Substitutions in a nanobody designed against a collagen-like protein

The starting design is a 112-residue nanobody that rests its CDR2, CDR3 and part of its framework against strands of a GXT repeat-containing collagen-like protein from Candidatus Nanohalobium constans. Every structure and binding outcome described here is computed, not measured.

Target sequence, possibly a single domain: MKRAGNTKLVKKTSDESLSSQTILQDDNELKLSIGSEELWNFEIRVFVDCPSDGYVKNSFSGPSGSTINWAREGNKWNADSSSTRNVGQGPVGFVLKGRIKNGNSSGTLNYQWSQSTSRNDTFTVKKGSLLIAWKSG

Starting binder: EVQLVESGGGLVQAGGSLRLSCVASGITLGLNVVAWYRQPPGNERDWVATIYKKFTFYADSVKGRFTVSRDNAKNTLYLQMNSLEPEDTATYYCWDYDHKIWGQGTLVTVSS

The predicted pose of the binder on its target:
Amino acid sequence: MKRAGNTKLVKKTSDESLSSQTILQDDNELKLSIGSEELWNFEIRVFVDCPSDGYVKNSFSGPSGSTINWAREGNKWNADSSSTRNVGQGPVGFVLKGRIKNGNSSGTLNYQWSQSTSRNDTFTVKKGSLLIAWKSG
Amino acid sequence: EVQLVESGGGLVQAGGSLRLSCVASGITLGLNVVAWYRQPPGNERDWVATIYKKFTFYADSVKGRFTVSRDNAKNTLYLQMNSLEPEDTATYYCWDYDHKIWGQGTLVTVSS
């Protein structure tokens, strides 16, 4: 049975960790395919484990020619995909919400993350984190 | 055996309300990603709402009118549908993402 074309999701199946890294990297699993000229709303629920004084830098990337606007829930919109937000301490969950308007090239909407400040401590984006997208209706 | 069984569909006038249920057997809904979809007559199946843990997500067309919930003690997913419109007419299905299974569907008809 074909899934409806108005929603996509992925639930992370493995923990992913880093240390001593401030350069944003694509999450190995929290990504969704985006077709040419598509418009999607999206939301990610990230569960992260890091020291209580650690902060996660976040962003999103998309296919060439796409425009992404996103923000942490409750904050004003951020139009710059390279922008970062510190999202909390310890084993916490946070929500990022956004929209992607794609151009002519199909590709991938990726959640990106790193440490905000370089640390030897291990930061982990946990399995069970969820990225979901749905078309504007 | 594993199944999801929807119920609660029927004929209702526009502006009315219905509550759909989806009872799981053979699997535990627990903290799974579970969802409601609907298939309007002659159309593809459209996403309606998703619940994961305590988090809920809604299609724009139903936001504010529909509420998804889950009762883990009864292993049941619910969809409360208020302010129904004729465009909500469809067969409603529940779906468990973690086990990749669909229910059989329950028909909702909203008359004007």

Numbering is sequential along each chain and follows no antibody scheme. In CDR2, binder Y52, K53, F55 and F57 cover a patch formed by target K11, E43, R45, F47, G128, L130 and I132. In CDR3, Y97 lies against target L9, and D98 forms a salt bridge with target K11. Framework Y37 and W47 meet target T7, and W47 also reaches target I132 and W134. All substitutions are in the binder. Each mutant is made from and compared with the reference, meaning the best design so far.

The first mutant combines Y52I with W95L. Y52 contacts target K11, G128 and L130 and hydrogen-bonds to the G128 backbone, while W95 in CDR3 has no stable target contact. The modeling suggests that the pair greatly loosens binding, and no reliable complex emerges. Isoleucine cannot make the tyrosine's hydrogen bond, although losing W95 could also disturb the binder itself.

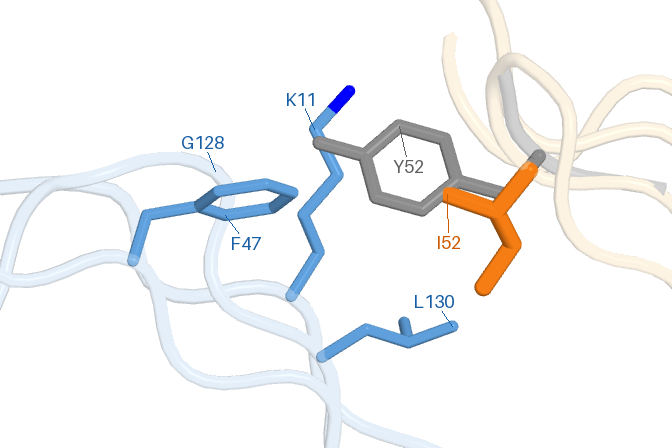
Y52I overlaid on the reference pose near target K11, F47, G128 and L130, with the old side chain gray, the new one orange and target residues blue. These views use one predicted model apiece and draw its polar contacts as dashes; the description keeps to bonds found in a majority of the models.

Y52H is next paired with F55Q, which replaces a ring lying against target R45 and F47. After these substitutions, the binder is expected to show a large loss in affinity. Its placement becomes uncertain. Histidine may be too short to reach target G128, and glutamine offers no aromatic face to the arginine.

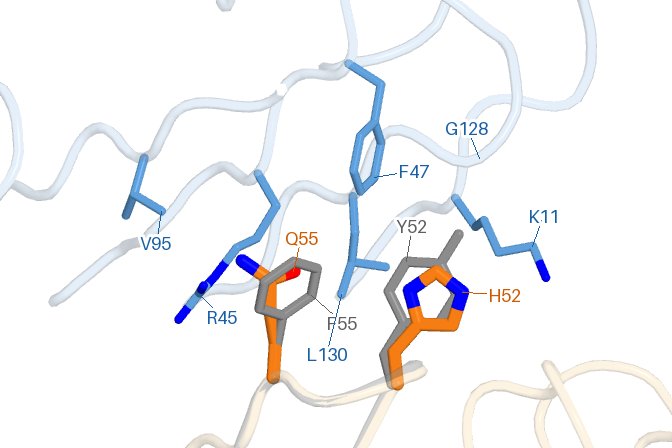
Y52H and F55Q overlaid on the reference pose, with target K11, R45, F47, G128 and L130.

Another mutant keeps Y52 and combines F55Q, at the contact with target R45 and F47, with A59M, at a CDR2 position that makes no lasting contact. Predicted binding drops sharply, again without a dependable pose. The shared F55Q is the natural suspect, but A59M is not excluded.

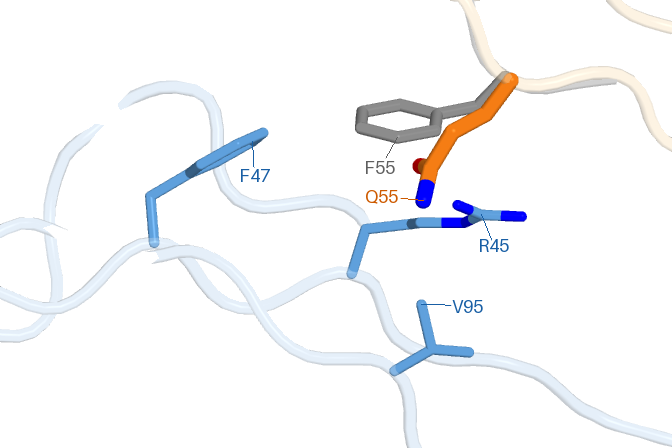
F55Q overlaid on the reference pose, with target R45, F47 and V95.

L31D changes a CDR1 residue with no regular target contact, and the accompanying K53F replaces a lysine that leans on target F47. With both engineered in, the target is predicted to find the binder a tighter partner, and this mutant becomes the reference. Neither new residue holds a consistent contact, so the contacts do not explain the gain. One possibility is that removing a positive charge and adding a negative one suits a site bearing target K11 and R45.

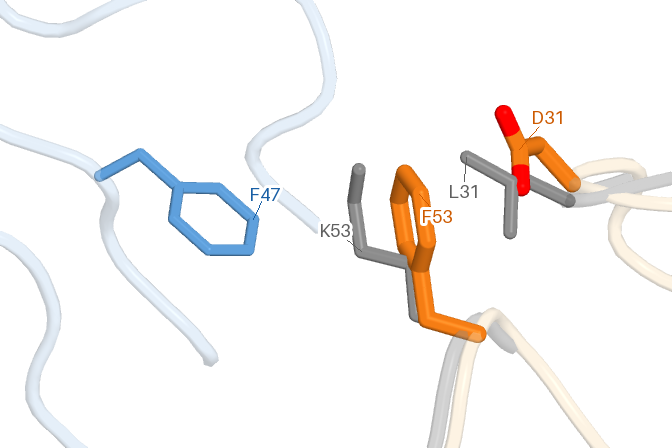
K53F and L31D, shown with target F47.

Y52K and F55W alter the tyrosine bonded to target G128 and the phenylalanine beside target R45 and F47. The calculations suggest much looser binding, and the complex cannot be placed with confidence. Lysine would bring a like charge close to target K11, and tryptophan may be too bulky for its position.

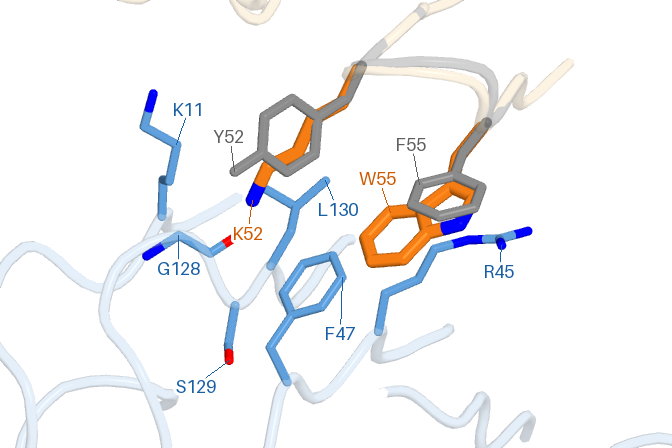
F55W and Y52K overlaid on the reference pose, with target K11, R45, F47, G128 and L130.

Y58D replaces a CDR2 residue that grazes target W134, and Y97W enlarges the ring on target L9. After this pair, the binder is predicted to lose affinity relative to the reference. D58 still only brushes W134, while W97 keeps L9 and adds target K11. The added contact evidently does not ensure a gain, and the contacts leave the cause of the loss open.

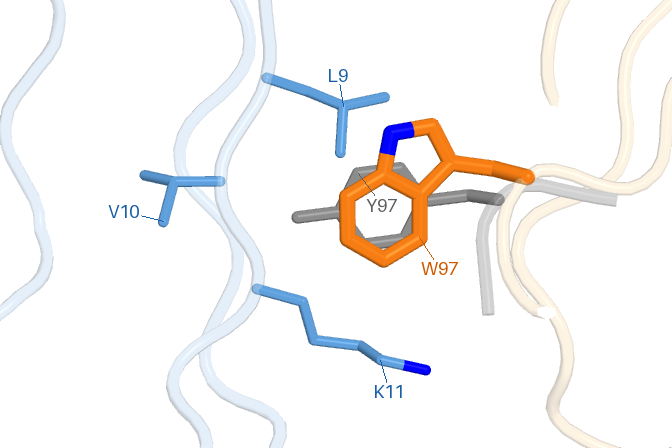
Y97W, shown with target L9, V10 and K11.

V33I lengthens a CDR1 side chain at the fringe of target L9, K11 and L130, while Y97D replaces the ring on L9. Given these changes, computed binding falls steeply and no convincing pose remains. A carboxylate is probably a poor neighbor for leucine, even with a lysine nearby, though I33 might also crowd the interface.

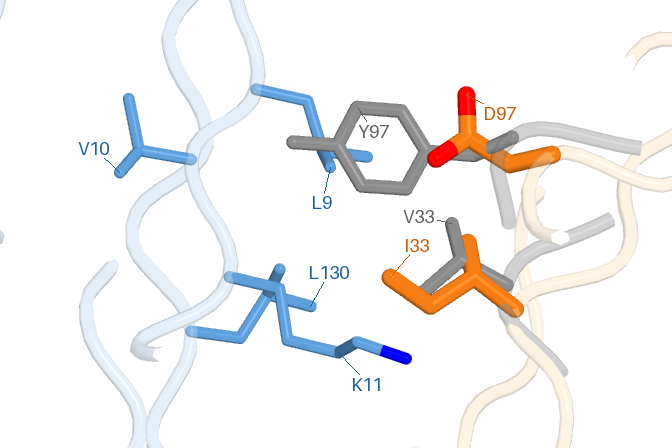
V33I and Y97D, shown with target L9, V10, K11 and L130.

Y52R and F55D put charges in place of the rings that meet target G128 and L130 and target R45 and F47, respectively. The target is expected to find this mutant a far looser partner, and its binding mode is unresolved. Aspartate could in principle pair with target R45, but any such benefit appears insufficient when both rings are gone.

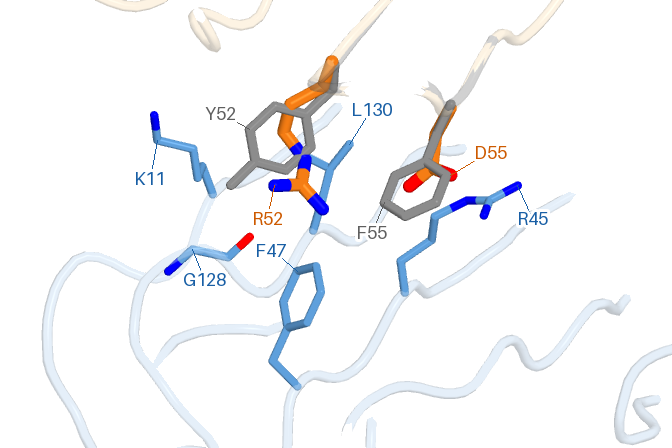
Y52R and F55D overlaid on the reference pose, with target K11, R45, F47, G128 and L130.

V34L changes a CDR1 residue with no persistent target contact, and F57Y adds a hydroxyl to the ring touching target E43, R45, L130 and I132. The modeled complex suggests that the pair tightens binding, and both are carried into the reference. Y57 hydrogen-bonds to E43 and R45 and keeps I132, giving up L130, while L34 stays clear of the target. Elsewhere, binder T50 meets target I132, Y97 bonds to the target K11 backbone, and F55 loses target F47. Tyrosine plausibly suits this boundary between charged and nonpolar surface, though V34L may contribute indirectly.

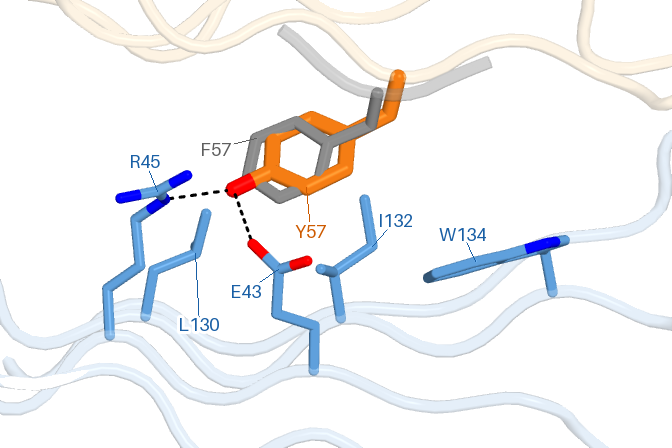
F57Y, shown with target E43, R45, L130, I132 and W134.

Y57S replaces the tyrosine bonded to target E43 and R45, and Y97R the one now contacting target L9 and K11. After these substitutions, a large loss in affinity is predicted, with no settled pose. Serine keeps a hydroxyl but probably lacks the reach, and arginine would place positive charge beside K11.

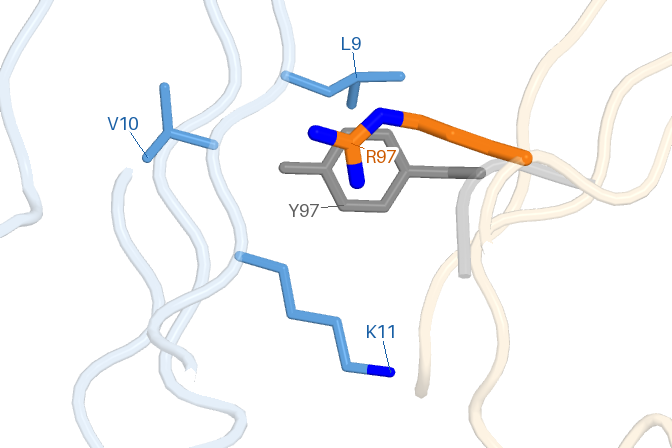
Y97R, shown with target L9, V10 and K11.

Y52S shortens the residue spanning target K11, G128 and L130, and F53W enlarges a ring that in the current reference rests on target P91. Modeled binding drops markedly, and the binder finds no well-defined position. Serine would likely leave a gap over L130, while the effect of W53 cannot be separated.

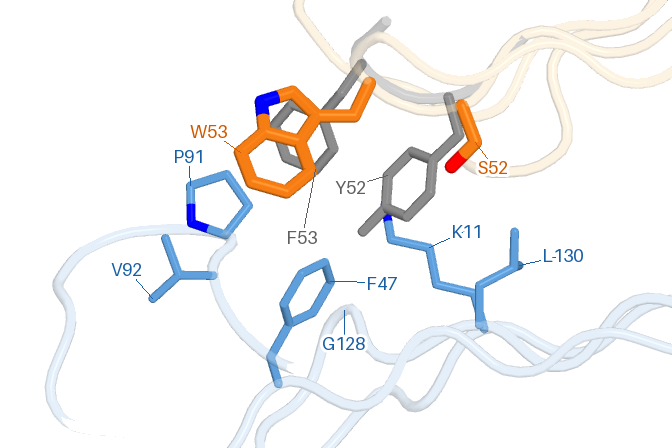
Y52S and F53W overlaid on the reference pose, with target K11, F47, P91, G128 and L130.

F53Q replaces the ring on target P91, and Y57F removes the hydroxyl that engages target E43 and R45. With these built in, the target is predicted to find the binder a looser partner. Q53 only skims target F47, and F57 regains its original contacts without the hydrogen bonds. Binder W47 gains a backbone hydrogen bond to target N6, while Y97 no longer packs against target K11. The result supports a role for the Y57 hydroxyl, although position 53 changes too.

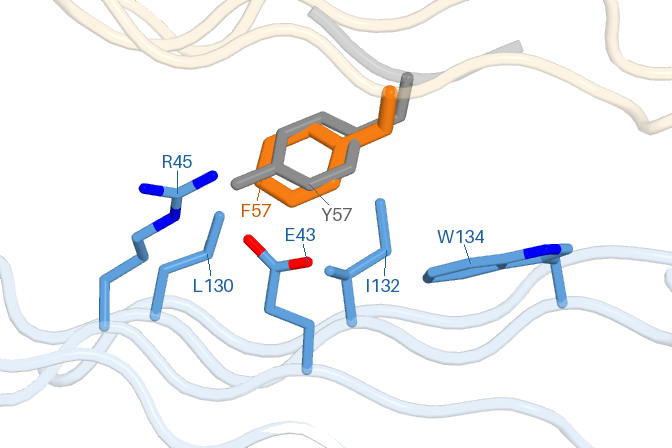
Y57F, shown with target E43, R45, L130, I132 and W134.

F55L replaces the ring against target R45, and D98E lengthens the acid paired with target K11. The modeling suggests that binding loosens greatly, and it yields no trustworthy arrangement. Both changes are conservative, so the flat face of F55, the exact reach of D98, or both may matter.

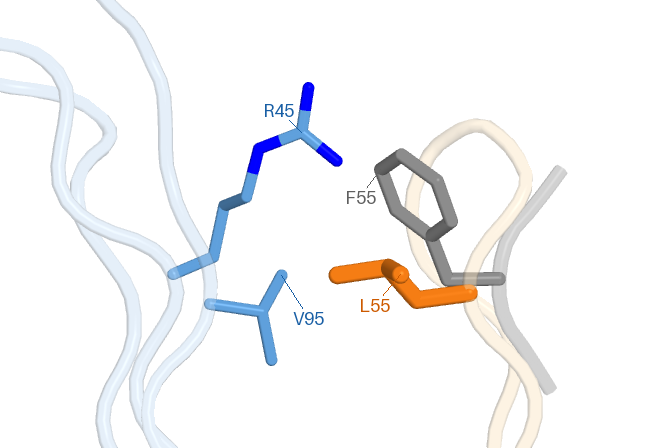
F55L, shown with target R45 and V95.

Y52F removes the hydroxyl bonded to the target G128 backbone, while F55Y adds one to the ring beside target R45. After this exchange, the binder is expected to show far lower affinity. F52 keeps target L130 but leaves K11 and G128 for R45 and F47, and Y55 still contacts R45. New contacts of binder V33, W47 and Y57, with target L130, N6 and W134 respectively, do not compensate. The shift suggests that the Y52 hydroxyl anchors its ring, though Y55 may share responsibility.

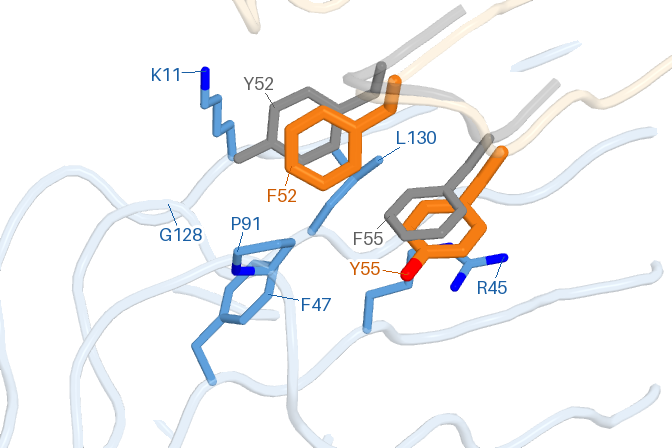
Y52F and F55Y, shown with target K11, R45, F47, G128 and L130.

F53P replaces the contact with target P91, and Y57H changes the residue linking target E43, R45 and I132. Given this pair, predicted binding falls heavily, with no credible pose. Proline may distort CDR2, and histidine may not reach the tyrosine's hydrogen-bond partners.

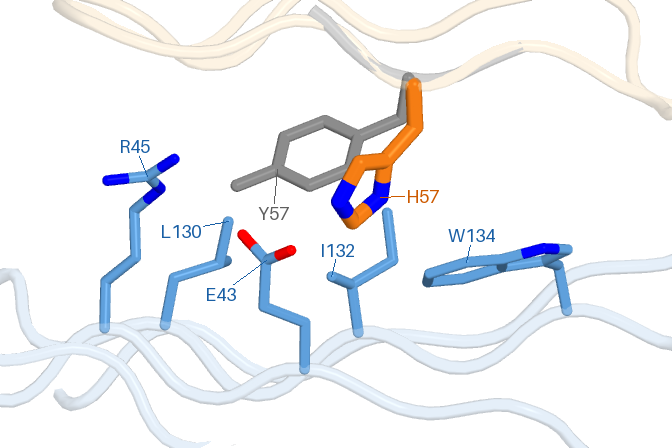
Y57H overlaid on the reference pose, with target E43, R45, L130, I132 and W134.

Y97L and D98W alter the CDR3 residues that together hold target K11, through its backbone and its charge, with Y97 also covering target L9. The target is predicted to find this mutant a much looser partner, and the docking is indeterminate. Neither new side chain can form the salt bridge, and leucine has no polar group, which likely weakens the hold on this strand.

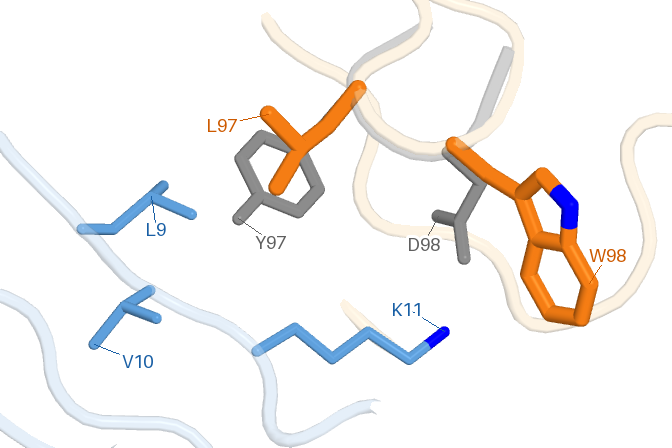
Y97L and D98W overlaid on the reference pose, with target L9, V10 and K11.

L29I and N32D change CDR1 residues that make no sustained contact with the target. The modeled complex suggests tighter binding than in the reference, and both are retained. I29 remains off the target, while D32 lightly touches target K11. The backbones of binder D31 and W47 gain hydrogen bonds to target K11 and N6, respectively, and Y57 reaches target W134. Added negative charge may draw CDR1 toward the lysine, or I29 may help shape the loop.

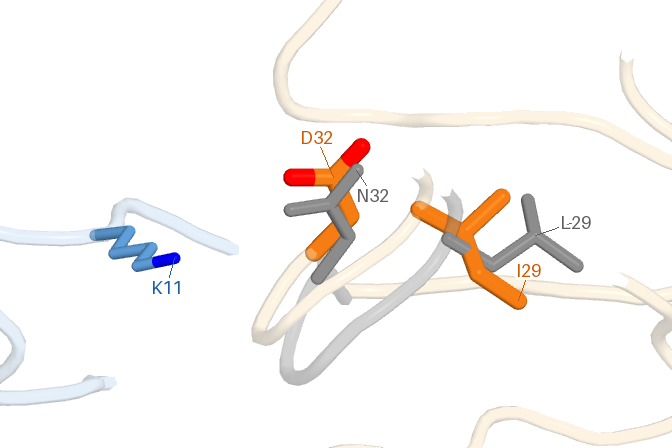
N32D and L29I, shown with target K11.

This last mutant is the best overall. It carries L29I, L31D, N32D, V34L, K53F and F57Y, has a confidently modeled interface, and is predicted to bind far better than the starting design.

Final binder: EVQLVESGGGLVQAGGSLRLSCVASGITIGDDVLAWYRQPPGNERDWVATIYFKFTYYADSVKGRFTVSRDNAKNTLYLQMNSLEPEDTATYYCWDYDHKIWGQGTLVTVSS

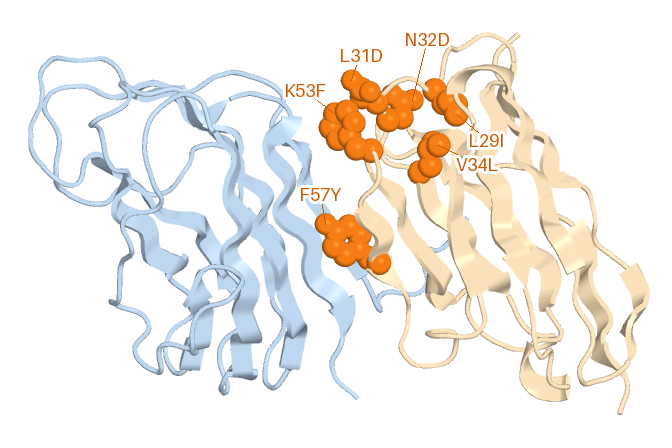
The whole final complex, with the target pale blue, the binder pale orange and side chains that differ from the start as orange spheres.

Because the substitutions come in pairs, preferences at single positions remain inferences. The predictions favor a binder that surrounds target K11, with D98 supplying a salt bridge, Y97 covering target L9 and bonding to the K11 backbone, and acidic D31 and D32 nearby. In CDR2 they favor tyrosine at 52 to reach the target G128 backbone across L130, phenylalanine at 55 against target R45, and tyrosine at 57 to bond with target E43 and R45 while covering I132 and W134. F53, which finally rests on target F47, has a less certain role. The modeled interface is completed by binder T50 on target I132, framework Y37 and W47 around target T7, and binder R45, Y93 and W102 at the target's N-terminus.

The predictions argue against putting small or charged side chains in place of the rings at 52, 55, 57 and 97, and against adding positive charge beside target K11. Even close analogues at 52, 55, 97 and 98 appear only in mutants predicted to bind less well, so these residues are best preserved while neighboring positions, especially in CDR1, are varied.